Antibody variants against a Desulfovibrionales FeS cluster biogenesis domain-containing protein

Target sequence: MISLTEEARKELEAYFEGKEKTPIRVYLAPGGCSGPRLALALDEPGEDDETSEDNGLTLCINKELAEKVGAVTVGMTHMGFVVESEIPLPSGGNGGGCSSCCGGCGSSGGCH

Starting Fv, with heavy (HC) and light (LC) chains each numbered sequentially: VH: QVQLVQSGAEVKKPGASVKVSCKASGYTFTSSYMNWVRQAPRQGLEWMGMIKPKKGTTRYAQKFKDRVTMTRDTSTSTVYMELSSLRSEDTAVYYCARIPFFSVGIGFDYWGQGTLVTVSS VL: DIVMTQTPLSLSVTPGQPASISCRSSESLLYNDGVSDLYWYLHKPGQPPQLLIYLASTRYSGVPDRFSGSGSGTDFTLKISRVEAEDVGVYYCMQGKGETATFGGGTKVEIK

Predicted structure:
């Protein structure tokens, strides 16, 4: 289940004002050395997605991901969206810095 | 490709105002927040405020709140920063910098080239 | 405002040698998901600032893997494993958690 804070709802409603509302996906993006992170994208739900509705906004998340993270809350700060989960994502290791956990990323550039 | 192109250098006298523009291209203008950051000579970077282009909503750093006004023109994909009651310490390079709307926590990913504003008597 | 303190103020580094820059915040930068809202920028002479690291440890796209960020809460470190000539410039940390964004005072990196 995905929920929006009031601030996030207001920002999404403003974004879609005068446009056709496109569903919003919560997904697991590569986070480099800090580990994967929940992120947002405009995307249509498929058969493998769980959906939530909030005042005409459709949000979706892959069912397997939803099981792993539990309930998801999309919030808003002055620096942009924040996405929180009921079950915390494991943070990457901060010991020894990014170089120890991102050694393989160096051959192809950044950890994305 | 994302580009932020700023207006040219300006020379002003104390007490005047300056209005710097920042024209965005290569993305949907209303799908980002635009920020202004300045750097005075031999000083660090200083955040001045931001504008949300869709509705024109602003937030200003307390230091500048009484002197700064940020506006936008969605038809030209341009934001403006106006600083009034200029003083010599306002001499700086002024940058616009964007935060993408759907980019969770990325910060300022693209910056304009900078606009030198010189305030001298 | 959250005060950001950087050390050292400058570094003179032999090419190929490591560099380490410290950043300390006056308040915790942690969000609920255990991620710190801390960014690293490089300001090269004659160019606008460029993003290196976001959320304390995640490398921005196209940033070489010799750059790594670490730390959490109030204490953060940027490391350059092997400094190259193109790494010359002033490095800034920035916090995005407070009501305003604030930068550290900067660390100038030079090749000796």
């Amino acid at each position: 289940m995905i929920s929006l804070t009031e601030e996030a709802r207001k920002e999404l409603e403003a974004y879609f004002e005068g446009k056709e509302k496109t569903p919003i996906r919560v997904y697991l993006a590569p986070g480099g050395c800090s580990g994967p992170r929940l992120a947002l994208a405009l995307d249509e739900p498929g058969e493998d997605d769980e959906t939530s509705e909030d005042n005409g906004l459709t949000l979706c998340i892959n069912k397997e991901l939803a099981e792993k993270v539990g309930a998801v809350t999309v919030g808003m700060t002055h620096m942009g969206f924040v996405v929180e989960s009921e079950i915390p994502l494991p943070s990457g290791g901060n010991g020894g810095g990014c170089s120890s956990c991102c050694g393989g990323c160096g051959s192809s550039g950044g950890c994305h | 490709q994302v580009q932020l192109v700023q207006s040219g250098a300006e020379v002003k006298k104390p007490g005047a105002s300056v209005k710097v523009s920042c024209k965005a291209s290569g993305y949907t203008f209303t799908s980002s927040y635009m920020n202004w950051v300045r750097q005075a000579p031999r000083q660090g970077l200083e955040w001045m405020g931001m504008i949300k282009p869709k509705k024109g909503t602003t937030r200003y750093a307390q230091k500048f709140k009484d002197r700064v006004t940020m506006t936008r023109d969605t038809s030209t994909s341009t934001v403006y920063m106006e600083l009034s009651s200029l003083r010599s310490e306002d001499t700086a390079v002024y940058y616009c910098a964007r935060i993408p709307f759907f980019s969770v926590g990325i910060g300022f990913d693209y910056w304009g080239q900078g606009t030198l504003v010189t305030v001298s008597s | 405002d959250i005060v950001m303190t950087q050390t050292p103020l400058s570094l003179s580094v032999t090419p190929g040698q490591p560099a380490s820059i410290s950043c300390r915040s006056s308040e915790s930068l942690l969000y609920n998901d255990g991620v710190s809202d801390l960014y690293w920028y490089l300001h090269k002479p004659g160019q606008p600032p460029q993003l290196l690291i976001y959320l304390a440890s995640t490398r921005y796209s196209g940033v070489p893997d010799r750059f790594s960020g670490s730390g959490s809460g109030t204490d953060f470190t940027l490391k350059i494993s092997r400094v190259e000539a193109e790494d010359v410039g002033v490095y800034y940390c920035m916090q995005g958690k407070g009501e305003t964004a604030t930068f550290g005072g900067g660390t100038k990196v030079e090749i000796k």

All structures and outcomes here come from computation, and none was measured in an experiment.

Step 1. What does HC Lys54Tyr, in CDR-H2, do to the starting design? Prediction: The calculation favors it, and the variant becomes the reference for the next comparison. Lysine lay against target Ala14 and Glu17, hydrogen bonding to the Glu17 backbone. In a shifted pose, tyrosine hydrogen bonds to target Glu11 and rests on Ala14 and Tyr15, while HC Tyr33 loses its own bond to Glu11. A ring tipped with a hydroxyl seems to suit this partly nonpolar, partly acidic helix face.

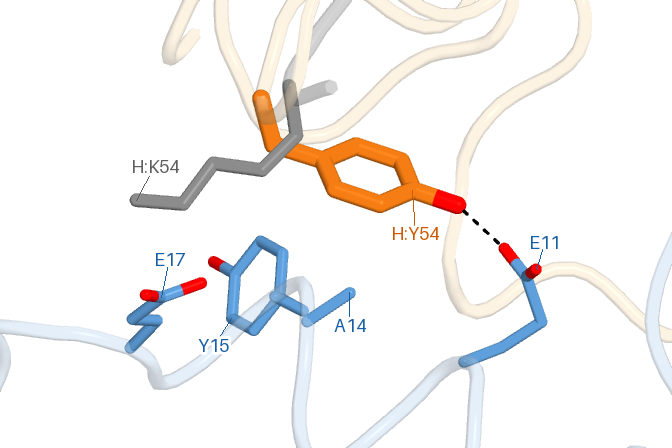
HC Lys54Tyr, with the old side chain gray, the new one orange, and target Glu11, Ala14, Tyr15 and Glu17 blue. Dashes in these pictures mark polar contacts in a single prediction; the text follows the consensus of the predictions, so the two can differ.

Step 2. How does the framework substitution LC Tyr54Ser fare? Prediction: It is predicted to weaken binding and is dropped. Neither side chain holds a steady contact with the target, but LC Tyr39 loses its packing against target Met79, while LC Ser57 gains a hydrogen bond to target Ser34. The cost is probably indirect, with the ring perhaps supporting neighboring interface residues.

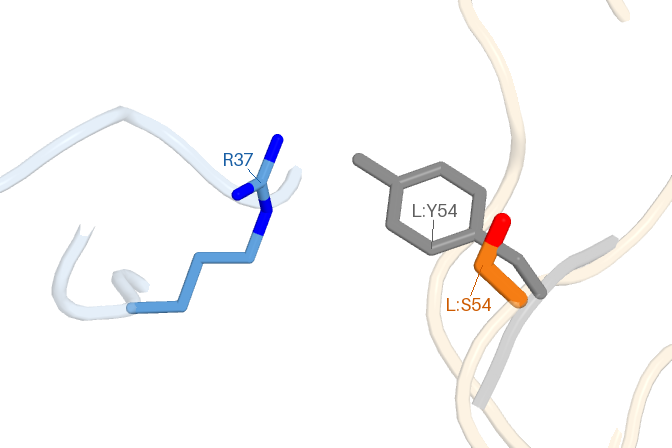
LC Tyr54Ser, shown with target Arg37.

Step 3. What follows from HC Ser103Met, in CDR-H3? Prediction: The variant is expected to be a weaker binder, so the reference stands. The serine's backbone hydrogen bonded to the backbone of target Phe81, whereas methionine finds no lasting contact. The neighboring HC Phe101 and Phe102 also rearrange their packing. The longer side chain may disturb the loop without offering anything in return.

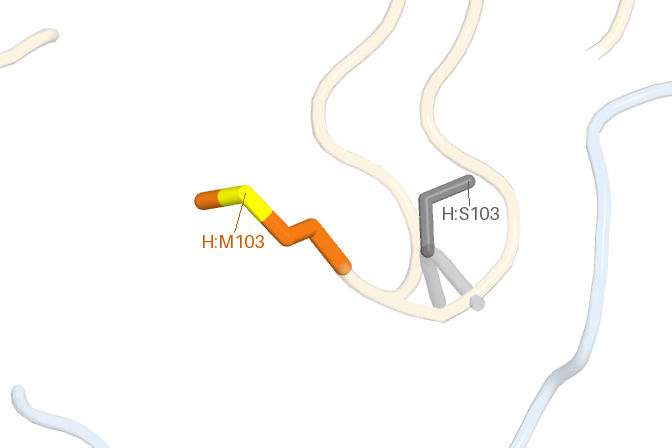
HC Ser103Met, with no target residue near enough to be drawn.

Step 4. What happens when HC Tyr54Arg in CDR-H2 is paired with LC Ser57Ile in CDR-L2? Prediction: By the model, this variant is far less likely to bind, and neither substitution is kept. Tyrosine had engaged target Glu11, Ala14 and Tyr15, and the serine's backbone had bonded to target Ser34. The new complex cannot be placed reliably. Losing the ring against the helix may contribute, but the two effects cannot be separated.

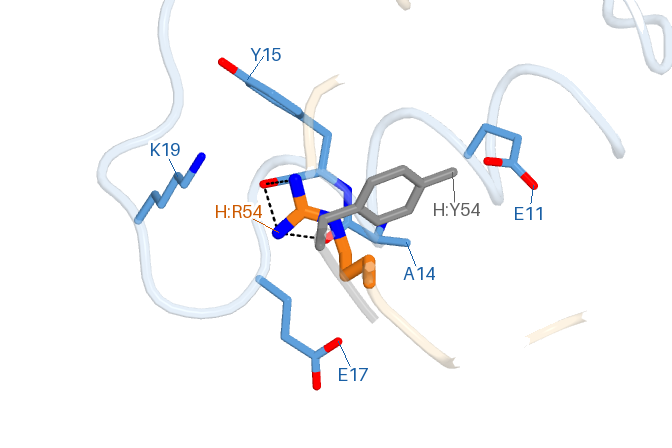
HC Tyr54Arg, shown with target Glu11, Ala14, Tyr15, Glu17 and Lys19.

Step 5. How does HC Thr30Tyr, in CDR-H1, compare with the reference? Prediction: It is strongly disfavored by the calculation, and threonine stays. Threonine hydrogen bonded to Lys19 in a target loop. With tyrosine, the model settles on no dependable arrangement, so there are no new contacts to interpret. Possibly a short polar side chain fits here where a bulky ring does not.

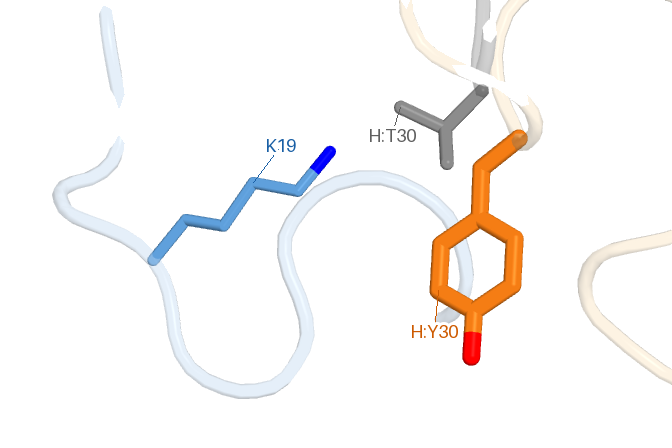
HC Thr30Tyr, shown with target Lys19.

Step 6. What is the effect of HC Tyr54Ser, in CDR-H2? Prediction: Weaker binding is expected, so tyrosine is retained. Serine only grazes target Ala14, giving up the hydrogen bond to Glu11 and the packing on Tyr15. The pose moves, and HC Ser31 loses its bond to target Tyr15. A hydroxyl alone appears insufficient without the ring that extends its reach and covers the helix.

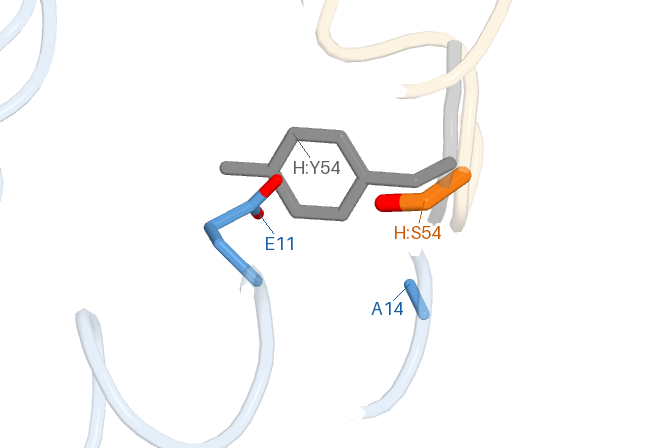
HC Tyr54Ser with target Glu11 and Ala14, the old binder superimposed on the new pose.

Step 7. Where does HC Phe108Tyr, in CDR-H3, rank? Prediction: Computed binding is about the same, and the reference is unchanged. Both rings sit against target Met79. The added hydroxyl gains no target partner, which suggests that the shared ring provides the contact.

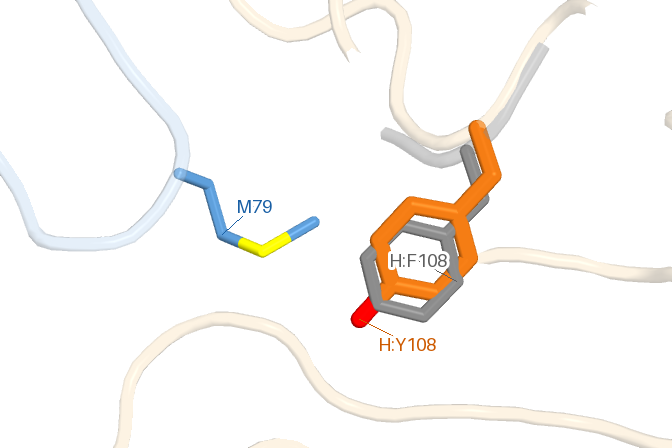
HC Phe108Tyr, shown with target Met79.

Step 8. What do HC Ser103Gly in CDR-H3 and LC Gly96Met in CDR-L3 do together? Prediction: The pair is predicted to strengthen binding, and both enter the reference. HC Gly103 lacks the serine's backbone bond to target Phe81, but LC Met96 packs against target Met79, which glycine had hardly reached. As the pose shifts, HC Trp47 also meets Met79, HC Phe108 and LC Tyr39 draw back from it, and HC Arg59 bonds to the backbone of target His78. A flexible nonpolar partner for target Met79 is a plausible benefit, although neither substitution was tested alone.

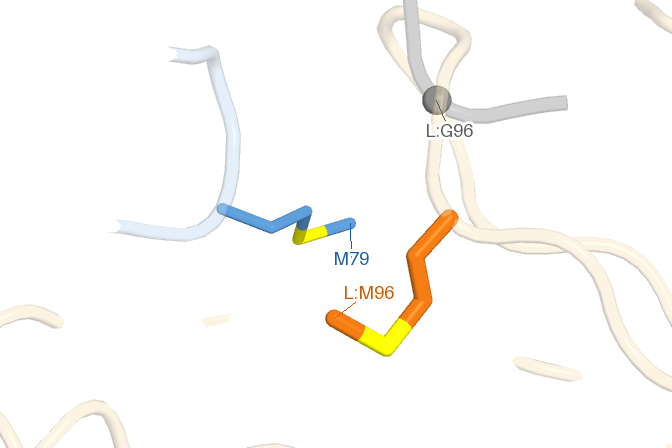
LC Gly96Met, shown with target Met79.

Step 9. How does the design respond to HC Phe101Leu, in CDR-H3? Prediction: It becomes less likely to bind, by the model, so phenylalanine remains. The ring spanned target Glu11, Leu12, Tyr15 and Phe81, while leucine reaches only the last two. The pose changes, and HC Val104 loses target Ala39 and Leu40. Leucine is also hydrophobic, but it seems too small to fill this space between helix and strand.

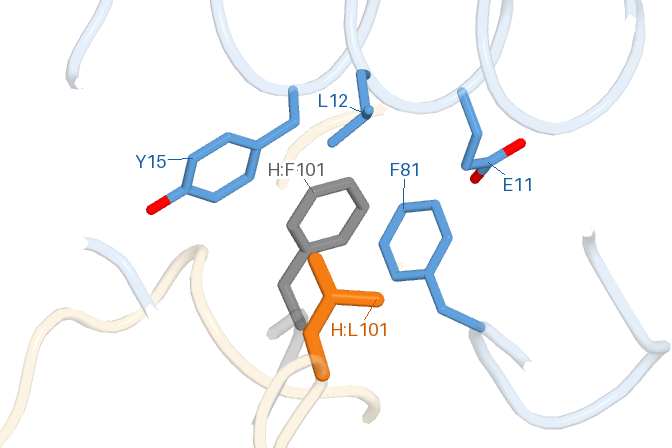
HC Phe101Leu, shown with target Glu11, Leu12, Tyr15 and Phe81.

Step 10. What comes of HC Val104Ser, in the same loop? Prediction: The variant is expected to be a much weaker binder and is set aside. Valine nestled against Ala39, Leu40, Phe81, Val82 and Val83 on the target's strands. In the altered pose, serine makes only a backbone hydrogen bond to target Arg37. A small polar side chain is probably a poor match for this hydrophobic patch.

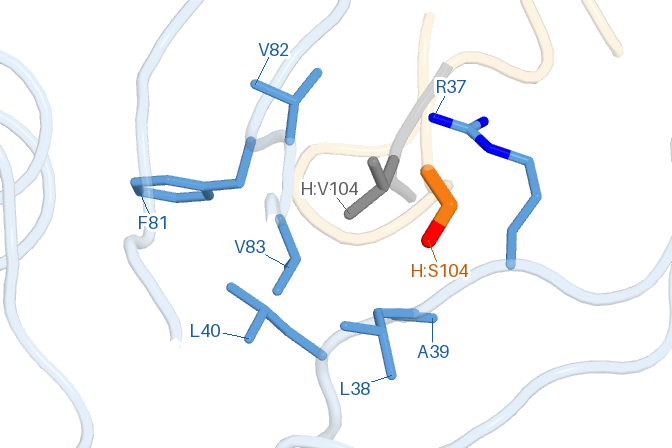
HC Val104Ser, shown with target Arg37 to Leu40 and Phe81 to Val83.

Step 11. How does HC Ser31Ala, in CDR-H1, perform? Prediction: The calculation has no clear preference, so the reference keeps serine. Alanine preserves the packing against target Tyr15 but cannot make the serine's hydrogen bond to it. That bond may be worth little, or its loss may be offset by a new one between LC Thr58 and target Ser34.

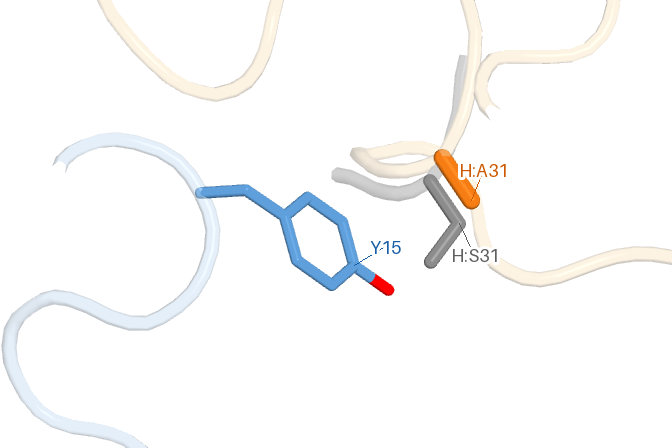
HC Ser31Ala, shown with target Tyr15.

Step 12. What does LC Ala101Pro do in CDR-L3? Prediction: This variant is expected to be a stronger binder and becomes the reference. Alanine only brushed target Met79, whereas proline packs against it, with no contacts changing elsewhere. The ring likely supplies extra nonpolar surface, and its restricted backbone may also steady the loop.

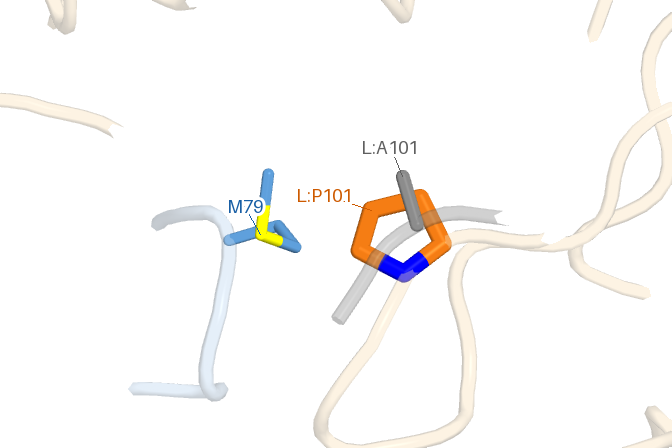
LC Ala101Pro, shown with target Met79.

Step 13. What results from combining HC Gly105Val and HC Phe108Pro in CDR-H3? Prediction: They are predicted to weaken binding greatly, and both are discarded. Valine meets target Gly80 where glycine had no steady contact, and proline loses the phenylalanine's faint touch on target Met79. Elsewhere, HC Lys55 loses its salt bridge to target Glu11, and HC Phe102 leaves target Ile24. Removing glycine and adding proline both restrict a backbone, so loop strain is possible, but neither substitution can be singled out.

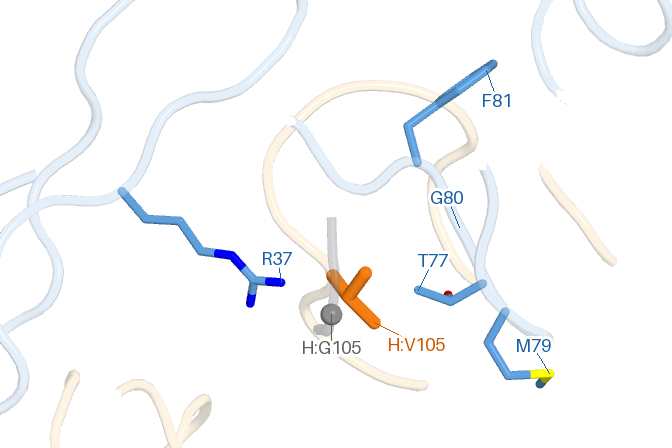
HC Gly105Val, shown with target Arg37, Thr77, Met79, Gly80 and Phe81.

Step 14. How do HC Asn35Leu in CDR-H1 and LC Asp37Glu in CDR-L1 fare as a pair? Prediction: The variant is about as likely to bind, by the model, and the reference stands. Leucine loses the asparagine's marginal contact with target Met79, while glutamate just reaches target Thr77 where aspartate had no stable partner. The salt bridge from HC Lys55 to target Glu11 disappears here too, so its loss alone is unlikely to explain step 13.

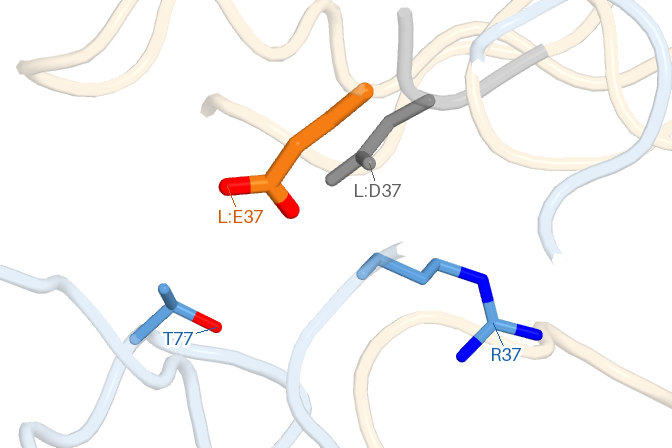
LC Asp37Glu, shown with target Arg37 and Thr77.

The best design overall is the reference from step 12, carrying HC Lys54Tyr, HC Ser103Gly, LC Gly96Met and LC Ala101Pro. It is expected to be a far stronger binder than the start, and its interface is modelled with confidence.

Final sequence: VH: QVQLVQSGAEVKKPGASVKVSCKASGYTFTSSYMNWVRQAPRQGLEWMGMIKPYKGTTRYAQKFKDRVTMTRDTSTSTVYMELSSLRSEDTAVYYCARIPFFGVGIGFDYWGQGTLVTVSS VL: DIVMTQTPLSLSVTPGQPASISCRSSESLLYNDGVSDLYWYLHKPGQPPQLLIYLASTRYSGVPDRFSGSGSGTDFTLKISRVEAEDVGVYYCMQMKGETPTFGGGTKVEIK

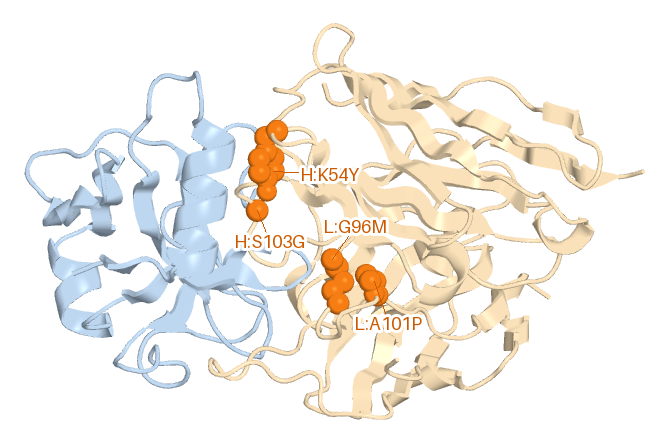
The whole final complex, with the target pale blue, the binder pale orange, and side chains that differ from the start as orange spheres.

The predictions favor a hydrophobic CDR-H3 lying across the target's helix and strands. HC position 101 does better with an aromatic ring against target Leu12, Tyr15 and Phe81, and HC position 104 with a nonpolar side chain against target Ala39, Leu40, Phe81 and Val83. At HC position 54, tyrosine is preferred to lysine or serine, apparently because it both covers the helix and bonds to target Glu11. Around target Met79, the model favors nonpolar packing from LC Pro101 and perhaps LC Met96. Polar contacts surround this core, including HC Thr30 with target Lys19, HC Lys52 with target Glu11, and LC Asp33 with target Arg37.

The predictions argue against shrinking HC Tyr54, HC Phe101 or the framework residue LC Tyr54, making HC Val104 polar, adding bulk at HC positions 30 or 103, and restricting CDR-H3 with valine at 105 and proline at 108 together.